The binder covered a surface of bacterial arylformamidase made up of two short strands, the loops around them and a few outlying residues. This surface offered exposed backbone for hydrogen bonding, with hydrophobic and charged side chains alongside. The binder was a 71-residue miniprotein.

Target sequence: MHTGNGPSIDQCDLSRYLGRCQVLRVKVARGQRVGPISQTITAEKVLIATDTYPSPEEQFAEDFAALSVEMIAALAAQGVHLIGIDTPSVDLFASKDLPAHAACLNYDIAILEGLVLSQVPEGEYELIALPLRLEGYDASPVRAILRTC

Starting binder sequence: QRKEILIIKRKLRKKDGKKSLTVTSLYPNDDPDEDYSSYTVIMKDDDGNEITWDFTVPKSPDYRLVFGFAN

Backbone model:
Amino acid sequence: MHTGNGPSIDQCDLSRYLGRCQVLRVKVARGQRVGPISQTITAEKVLIATDTYPSPEEQFAEDFAALSVEMIAALAAQGVHLIGIDTPSVDLFASKDLPAHAACLNYDIAILEGLVLSQVPEGEYELIALPLRLEGYDASPVRAILRTC
Amino acid sequence: QRKEILIIKRKLRKKDGKKSLTVTSLYPNDDPDEDYSSYTVIMKDDDGNEITWDFTVPKSPDYRLVFGFAN
Repeated sequence: MHTGNGPSIDQCDLSRYLGRCQVLRVKVARGQRVGPISQTITAEKVLIATDTYPSPEEQFAEDFAALSVEMIAALAAQGVHLIGIDTPSVDLFASKDLPAHAACLNYDIAILEGLVLSQVPEGEYELIALPLRLEGYDASPVRAILRTC
Repeated sequence: QRKEILIIKRKLRKKDGKKSLTVTSLYPNDDPDEDYSSYTVIMKDDDGNEITWDFTVPKSPDYRLVFGFAN
């Protein structure tokens, strides 16, 4: 979902937020961007577990990982149209130009952020993550559920 | 087993930038000895109106509650 020039969150095609998804667990250092991944992509919705947020000692940590433009482009090329992440943002905390958000906008990829994936094994699931109808807002909280297939 | 309370706070803004909604998610401890998980979501608008959602979900091999934000 993007602000300004596109539909608001309450006008989105809800089918993007329902159906088969793939949880991928990646190894990435804190503060780094996840590069292209080696796992086979098996779904059009992909959730990325970085395990970089939160810190065990902190309610908010700034050094979480993010996504690279190259990784987003590679997923887009494979038909992915929803990407989720277990950090507050797909971009690094200090990012000024938000290149991962820009890439998702460019490829028409919906974004889920703040997912709690710490206890979720890699694999395929049925995703149910319908956005709330918050008229005109740029994002929505979701009660996201992963059902085992 | 380590126990955590995850707090995610995010400000959502209307397209025109004039209204906002602050959402705070409290992802409570996932104690392996408990039969349930509990979660709290607090939404507060610019006028100070507040809605709190508390819910308790039995632990299940069939599904996981993963909460998040759609952009």

All structures and outcomes were computed rather than measured, with each effect judged by comparing predicted interfaces.

In the starting model, binder residues 62 to 71 ran along the target, hydrogen bonding to its backbone, while residues 10 to 15 lay against target Glu113 and the loop around Tyr137. Each trial made changes to the current lead, initially this starting design.

## Trial 1

Changing arginine 2 to glutamate, lysine 15 to arginine and phenylalanine 67 to valine was predicted to impair binding. Of these loop residues, Arg2 had no lasting contact, Lys15 had bonded to the backbone of target Gly136, and Phe67 had rested on target Val142. The variant could not be placed reliably, though valine may have been too short to replace the ring.

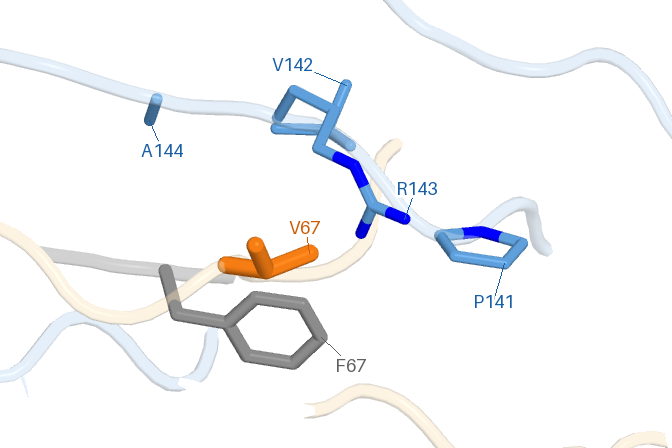
Phenylalanine 67 to valine near target Val142 and Ala144, with the old side chain gray, the new one orange and target residues blue. These views use one predicted model apiece and draw its polar contacts as dashes; only those that persist from model to model count as bonds in the text.

## Trial 2

With serine 20 to tryptophan, leucine 21 to phenylalanine and phenylalanine 69 to tryptophan, the modelled interaction got weaker. In the second strand, Ser20 had grazed target Tyr137 and Leu21 had leaned on it, while loop residue Phe69 had covered target Pro141. No dependable arrangement emerged, perhaps because of the added bulk.

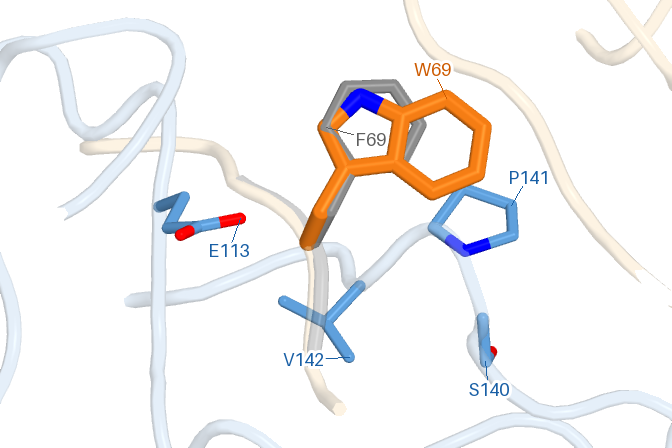
Phenylalanine 69 to tryptophan beside target Glu113 and Pro141.

## Trial 3

Arginine 10 to leucine and valine 66 to aspartate were predicted to destabilize the complex, leaving its geometry uncertain. Leucine could not keep the salt bridge from Arg10, in the first strand, to target Glu113. Aspartate put a charge where loop residue Val66 had nestled among target Leu117, Ala144 and Leu146. Either could have been costly.

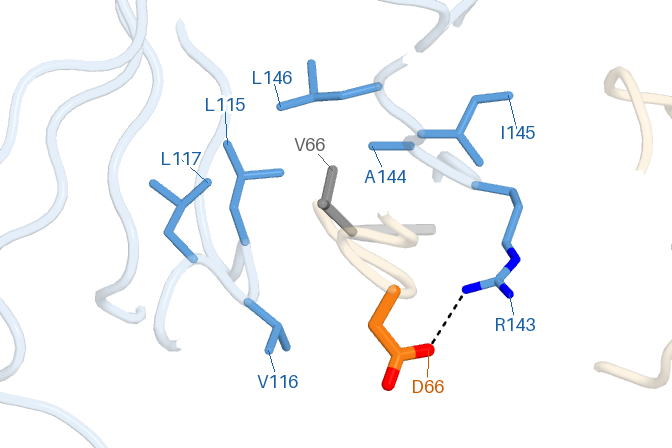
Valine 66 to aspartate among target Leu117, Ala144 and Leu146.

## Trial 4

Glutamine 1 to serine, lysine 15 to leucine and phenylalanine 67 to glutamate weakened the modelled interaction. Again the binder found no convincing position. Gln1 had made no stable contact and Lys15 had bonded through its backbone, so suspicion fell on the charge that replaced Phe67 beside hydrophobic target Val142.

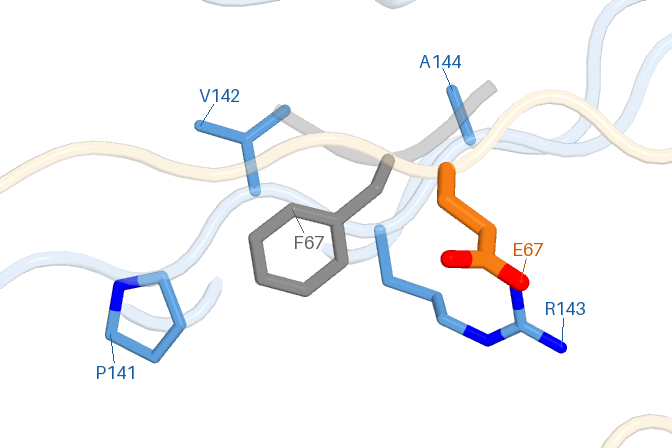
Phenylalanine 67 to glutamate near target Val142 and Ala144.

## Trial 5

Lysine 15 to arginine, leucine 21 to phenylalanine and glycine 68 to histidine were predicted to impair binding severely, and no trustworthy placement remained. The first two altered residues touching target Gly136 and Tyr137. Gly68, in the terminal loop, had bonded to the backbone of target Val142, a close approach that might leave no room for a side chain.

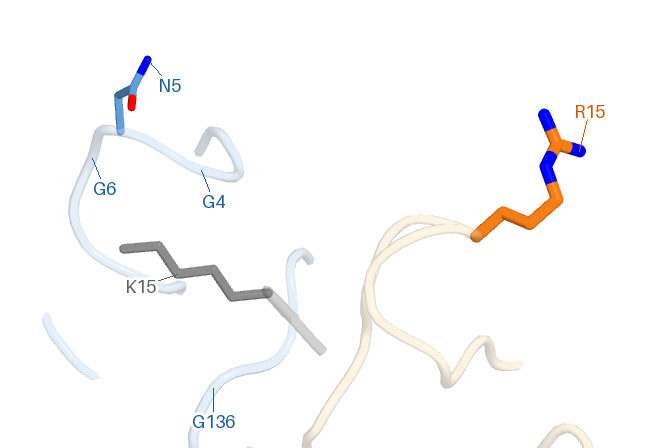
Lysine 15 to arginine, overlaid on the earlier pose near target Gly6 and Gly136.

## Trial 6

The modelled interaction got much weaker with arginine 10 to methionine and glycine 68 to glutamate. Methionine had no charge to pair with target Glu113, and glutamate brought bulk and charge to the backbone contact with target Val142. With the binder's position unresolved, these explanations remained inferences.

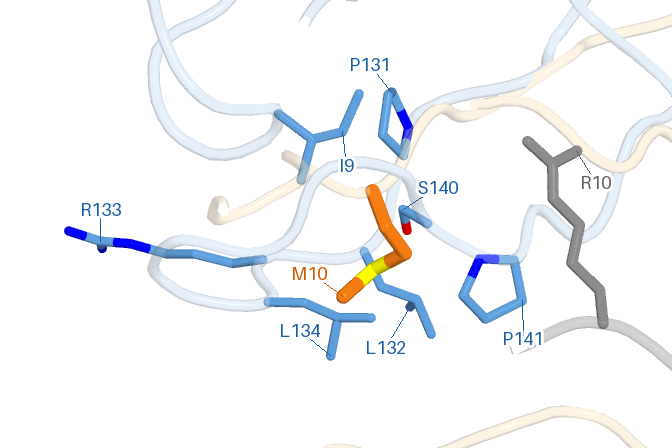
Arginine 10 to methionine, overlaid on the earlier pose near target Pro131 and Pro141.

## Trial 7

Leucine 65 to valine and glycine 68 to asparagine were predicted to destabilize the complex greatly. Leu65, in the fifth strand, had lain against target Arg143, but the new contacts could not be established. Different replacements for Gly68 had now accompanied large losses, suggesting that the site tolerated little beyond glycine.

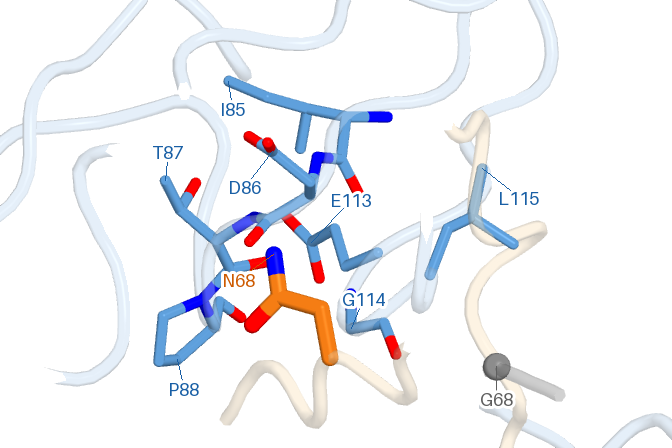
Glycine 68 to asparagine, overlaid on the earlier pose near target Glu113 and Gly114.

## Trial 8

Glutamate 4 to tyrosine with arginine 10 to aspartate made the modelled interaction far weaker, with no credible bound arrangement. Loop residue Glu4 had no regular partner. Aspartate reversed the charge that had paired with target Glu113, plausibly turning attraction into repulsion. The starting design was still the current lead.

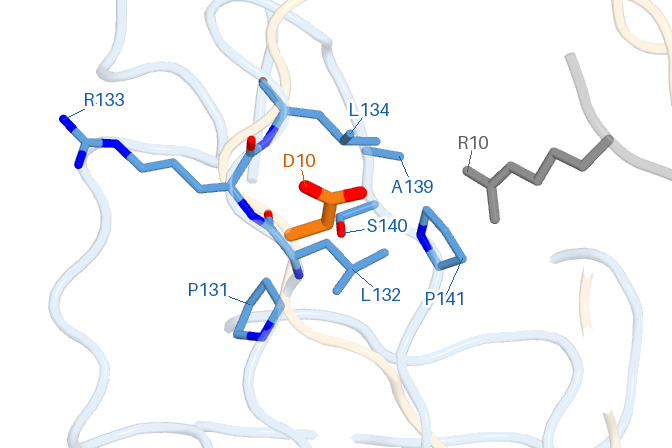
Arginine 10 to aspartate, overlaid on the earlier pose near target Ala139 and Pro141.

## Trial 9

Leucine 6 to lysine, valine 41 to leucine and phenylalanine 67 to leucine were predicted to improve binding, and became part of the current lead. Loop residue 6 traded its contact with target Pro54 for a salt bridge to target Glu58. In the third strand, the longer Leu41 reached target Pro141, which valine had not. Leu67 let go of target Val142 but kept the backbone bond to target Ala144. The new contacts may have outweighed that loss.

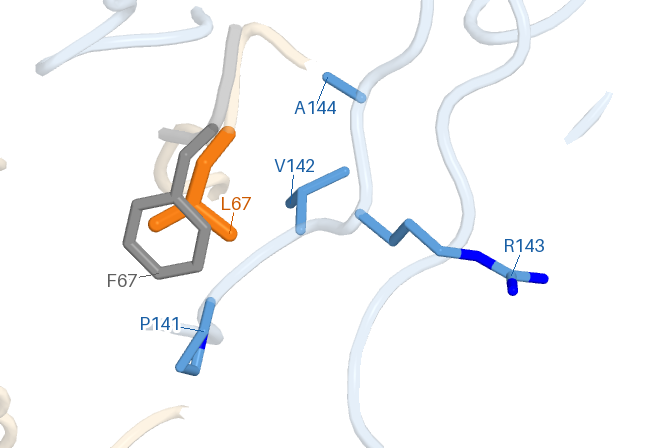
Phenylalanine 67 to leucine near target Val142 and Ala144.

## Trial 10

Leucine 21 to isoleucine and aspartate 62 to histidine left predicted binding about the same. Ile21 still rested on target Tyr137, and loop residue His62 still bonded to the backbone of target Thr148, with a further hydrogen bond to that residue. Both sites seemed tolerant of these changes, but neither change was kept.

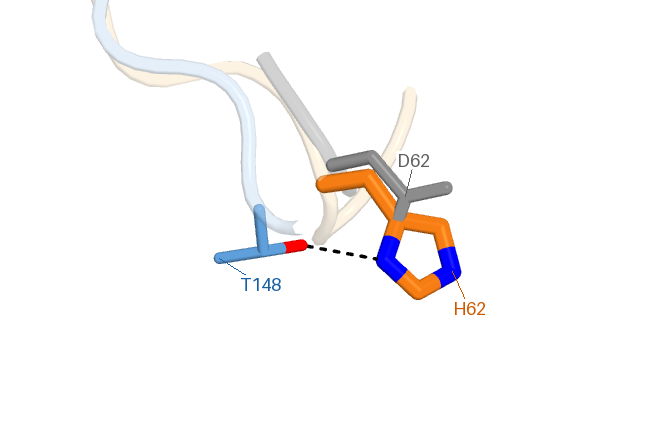
Aspartate 62 to histidine beside target Thr148.

## Trial 11

With isoleucine 8 to proline and leucine 67 to methionine, the modelled interaction got stronger, and this variant became the current lead. Pro8 lost target Thr87 but stayed against target Tyr53, Pro88 and Gly114, and its ring may have steadied the binder's loop. Flexible, hydrophobic Met67 recovered the contact with target Val142. Their contributions could not be separated.

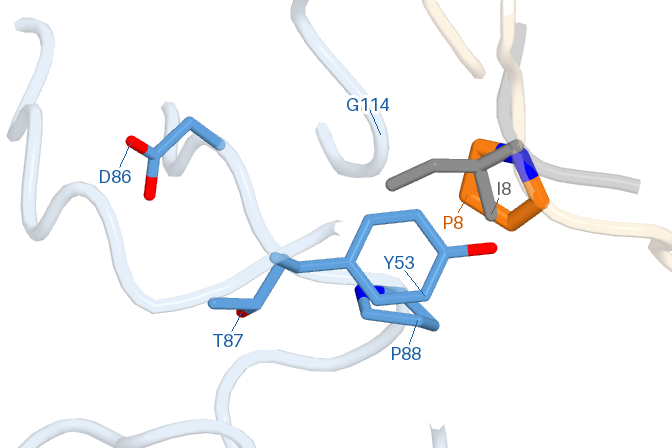
Isoleucine 8 to proline among target Tyr53, Pro88 and Gly114.

## Trial 12

Leucine 12 to asparagine and tyrosine 63 to phenylalanine were predicted to impair binding sharply. In the fifth strand, Phe63 preserved the contacts with target Ile145 and Arg147. Polar Asn12, however, lost leucine's hold on target Tyr137 and Ala139. Nearby, binder Arg13 lost its hydrogen bonds to target Asp138, and binder Arg10 switched from target Glu113 to Asp138. Leu12 had probably anchored the first strand.

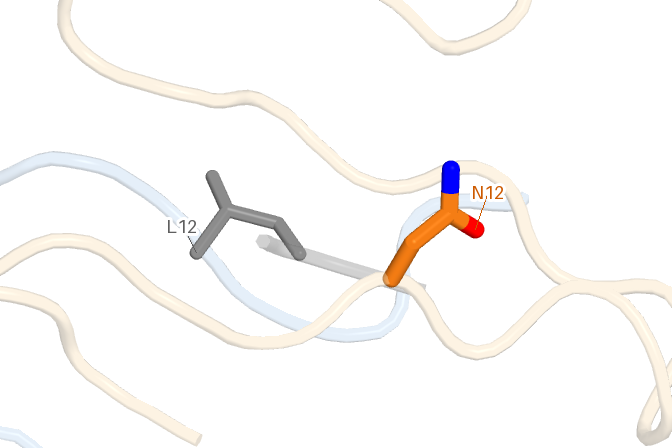
Leucine 12 to asparagine, with the old binder overlaid on the new pose and no target residue near enough to draw.

## Trial 13

Leucine 12 to isoleucine and alanine 70 to histidine were predicted to destabilize the complex. Ile12 kept leucine's partners. In the terminal loop, His70 gave up target Tyr17 but reached target Arg133 and bonded to the backbone of target Leu132. Elsewhere, binder Pro8, Trp53 and Leu65 lost contacts, so fitting the larger ring may have disturbed the wider interface.

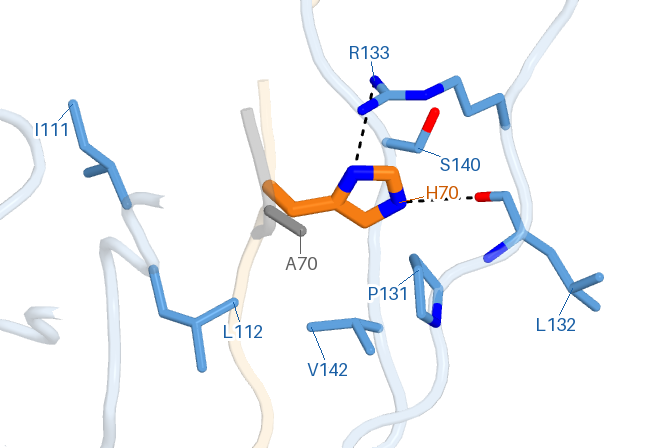
Alanine 70 to histidine near target Pro131, Leu132 and Arg133.

## Trial 14

Leucine 12 to isoleucine together with glycine 68 to histidine weakened the modelled interaction drastically, and the binder had no reliable position. Ile12 had held on to target Tyr137 and Ala139 in the previous trial, making crowding by His68 near target Val142 the likelier cause.

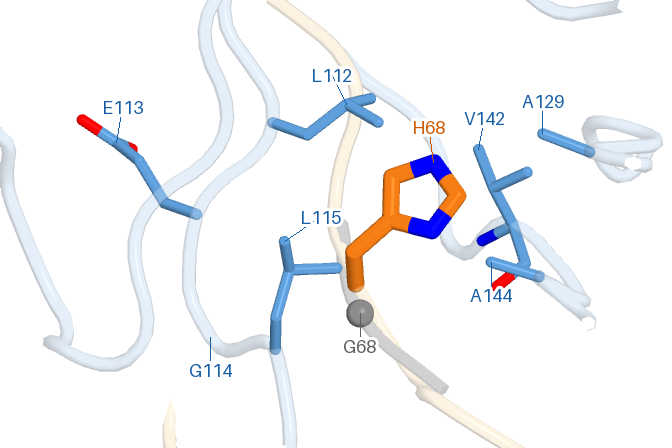
Glycine 68 to histidine among target Glu113, Leu115 and Val142.

## Trial 15

Proline 28 to glutamate and methionine 67 to phenylalanine were predicted to stabilize the complex, and both entered the current lead. Residue 28, in the second strand, had no lasting target contact before or after. The restored Phe67 kept the backbone bond to target Ala144 and settled on target Pro141 instead of Val142. Aromatic rings pack well against proline, though Glu28 could also have helped through the binder's fold.

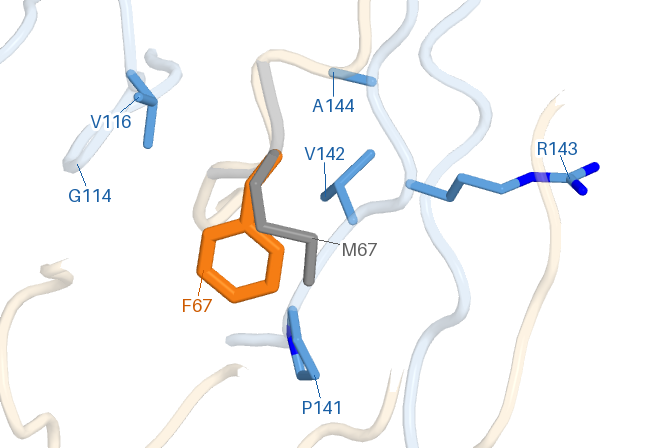
Methionine 67 to phenylalanine near target Pro141, Val142 and Ala144.

## Trial 16

The modelled interaction became far weaker with leucine 65 to glutamate and phenylalanine 69 to isoleucine. Glu65 only brushed target Arg143, forming no salt bridge to replace leucine's packing. Ile69 still touched target Pro141 and bonded to the backbone of target Glu113, but binder Phe67 slipped off Pro141. Position 65 may have needed nonpolar contact more than an opposite charge.

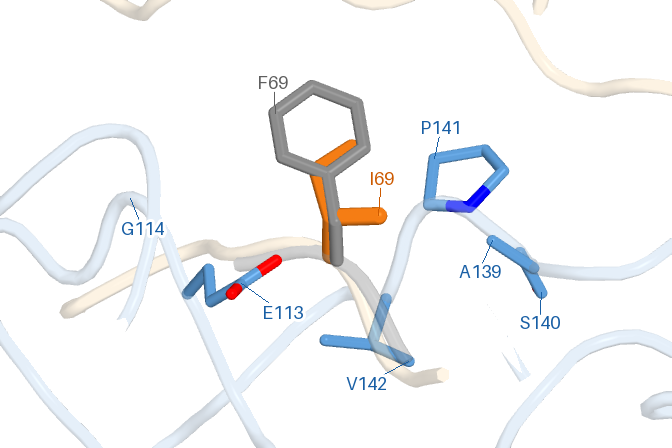
Phenylalanine 69 to isoleucine beside target Glu113 and Pro141.

## Trial 17

Leucine 65 to tyrosine and phenylalanine 69 to isoleucine were predicted to impair binding, though less than the previous pair. Only position 65 differed between them, and tyrosine probably did better than glutamate because it stayed against target Arg143. Ile69 added a contact with target Ser140, but binder Phe67 lost both target Pro141 and its backbone bond to target Ala144.

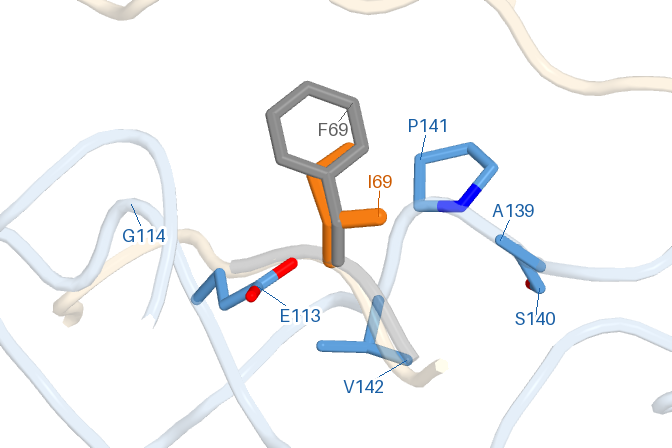
Phenylalanine 69 to isoleucine near target Ser140 and Pro141.

## Trial 18

Proline 8 to arginine, aspartate 62 to glycine and phenylalanine 67 to isoleucine were predicted to destabilize the complex markedly. Arg8 left target Pro88 and Gly114 and hydrogen bonded to target Tyr53 and Gln59. Gly62 lost the bonds to target Thr148, and Ile67 only skimmed the surface, without its bond to target Ala144. The binder's last stretch had apparently loosened at both sites.

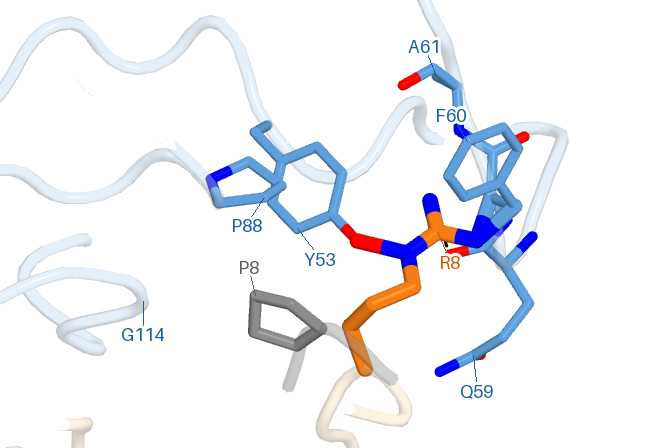
Proline 8 to arginine near target Tyr53, Gln59 and Phe60.

## Trial 19

Lysine 19 to arginine, valine 57 to alanine and arginine 64 to lysine weakened the modelled interaction. Loop residue 19 hardly met target Tyr137 in either form. In the fourth strand, the smaller Ala57 nearly lost contact with target Ile145. In the fifth, Lys64 stayed on target Val120 but lacked arginine's hydrogen bond to the backbone of target Gln119. Either loss could explain the result.

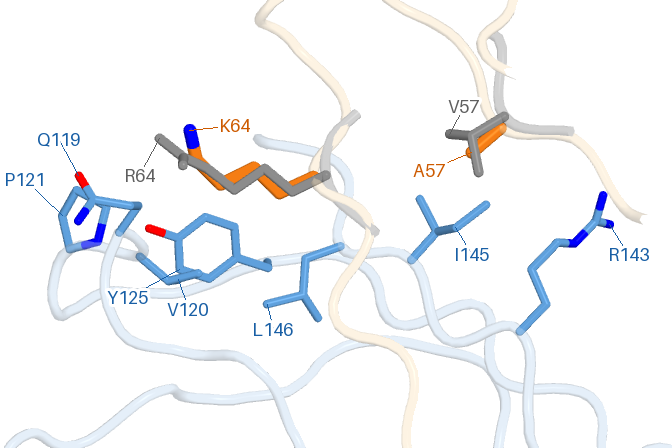
Arginine 64 to lysine and valine 57 to alanine near target Gln119, Val120 and Ile145.

## The best design and its lessons

The design from trial 15 was the best overall, with a confidently modelled interface and much stronger predicted binding than the start. It carried leucine 6 to lysine, isoleucine 8 to proline, proline 28 to glutamate and valine 41 to leucine. In its model, Lys6 lay against target Pro54, without the earlier salt bridge.

Final binder sequence: QRKEIKIPKRKLRKKDGKKSLTVTSLYENDDPDEDYSSYTLIMKDDDGNEITWDFTVPKSPDYRLVFGFAN

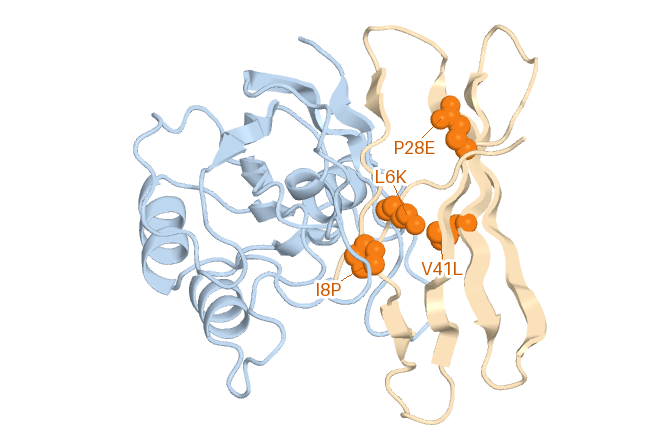
The whole final complex, with the target pale blue, the binder pale orange and side chains differing from the start as orange spheres.

Since changes came in groups, the lessons for individual positions were inferences. The predictions favored unbroken backbone pairing along binder residues 62 to 70, with glycine at 68. They favored arginine at 64 for target Gln119, leucine at 65 against target Arg143, and valine at 66 among target Leu117, Ala144 and Leu146. Target Pro141 suited a hydrophobic cluster including binder Leu41, Phe67 and Phe69, and the leads also accommodated leucine or methionine at 67. Elsewhere, the models preferred binder Arg10 for target Glu113, Leu12 against target Ala139, Pro8 beside target Tyr53 and Val57 on target Ile145.

The predictions argued against adding any side chain at binder position 68, removing the positive charge at 10, or placing acids at 65 to 67. They also disfavored a polar residue at 12, valine or isoleucine at 67, and extra bulk at 69 or 70.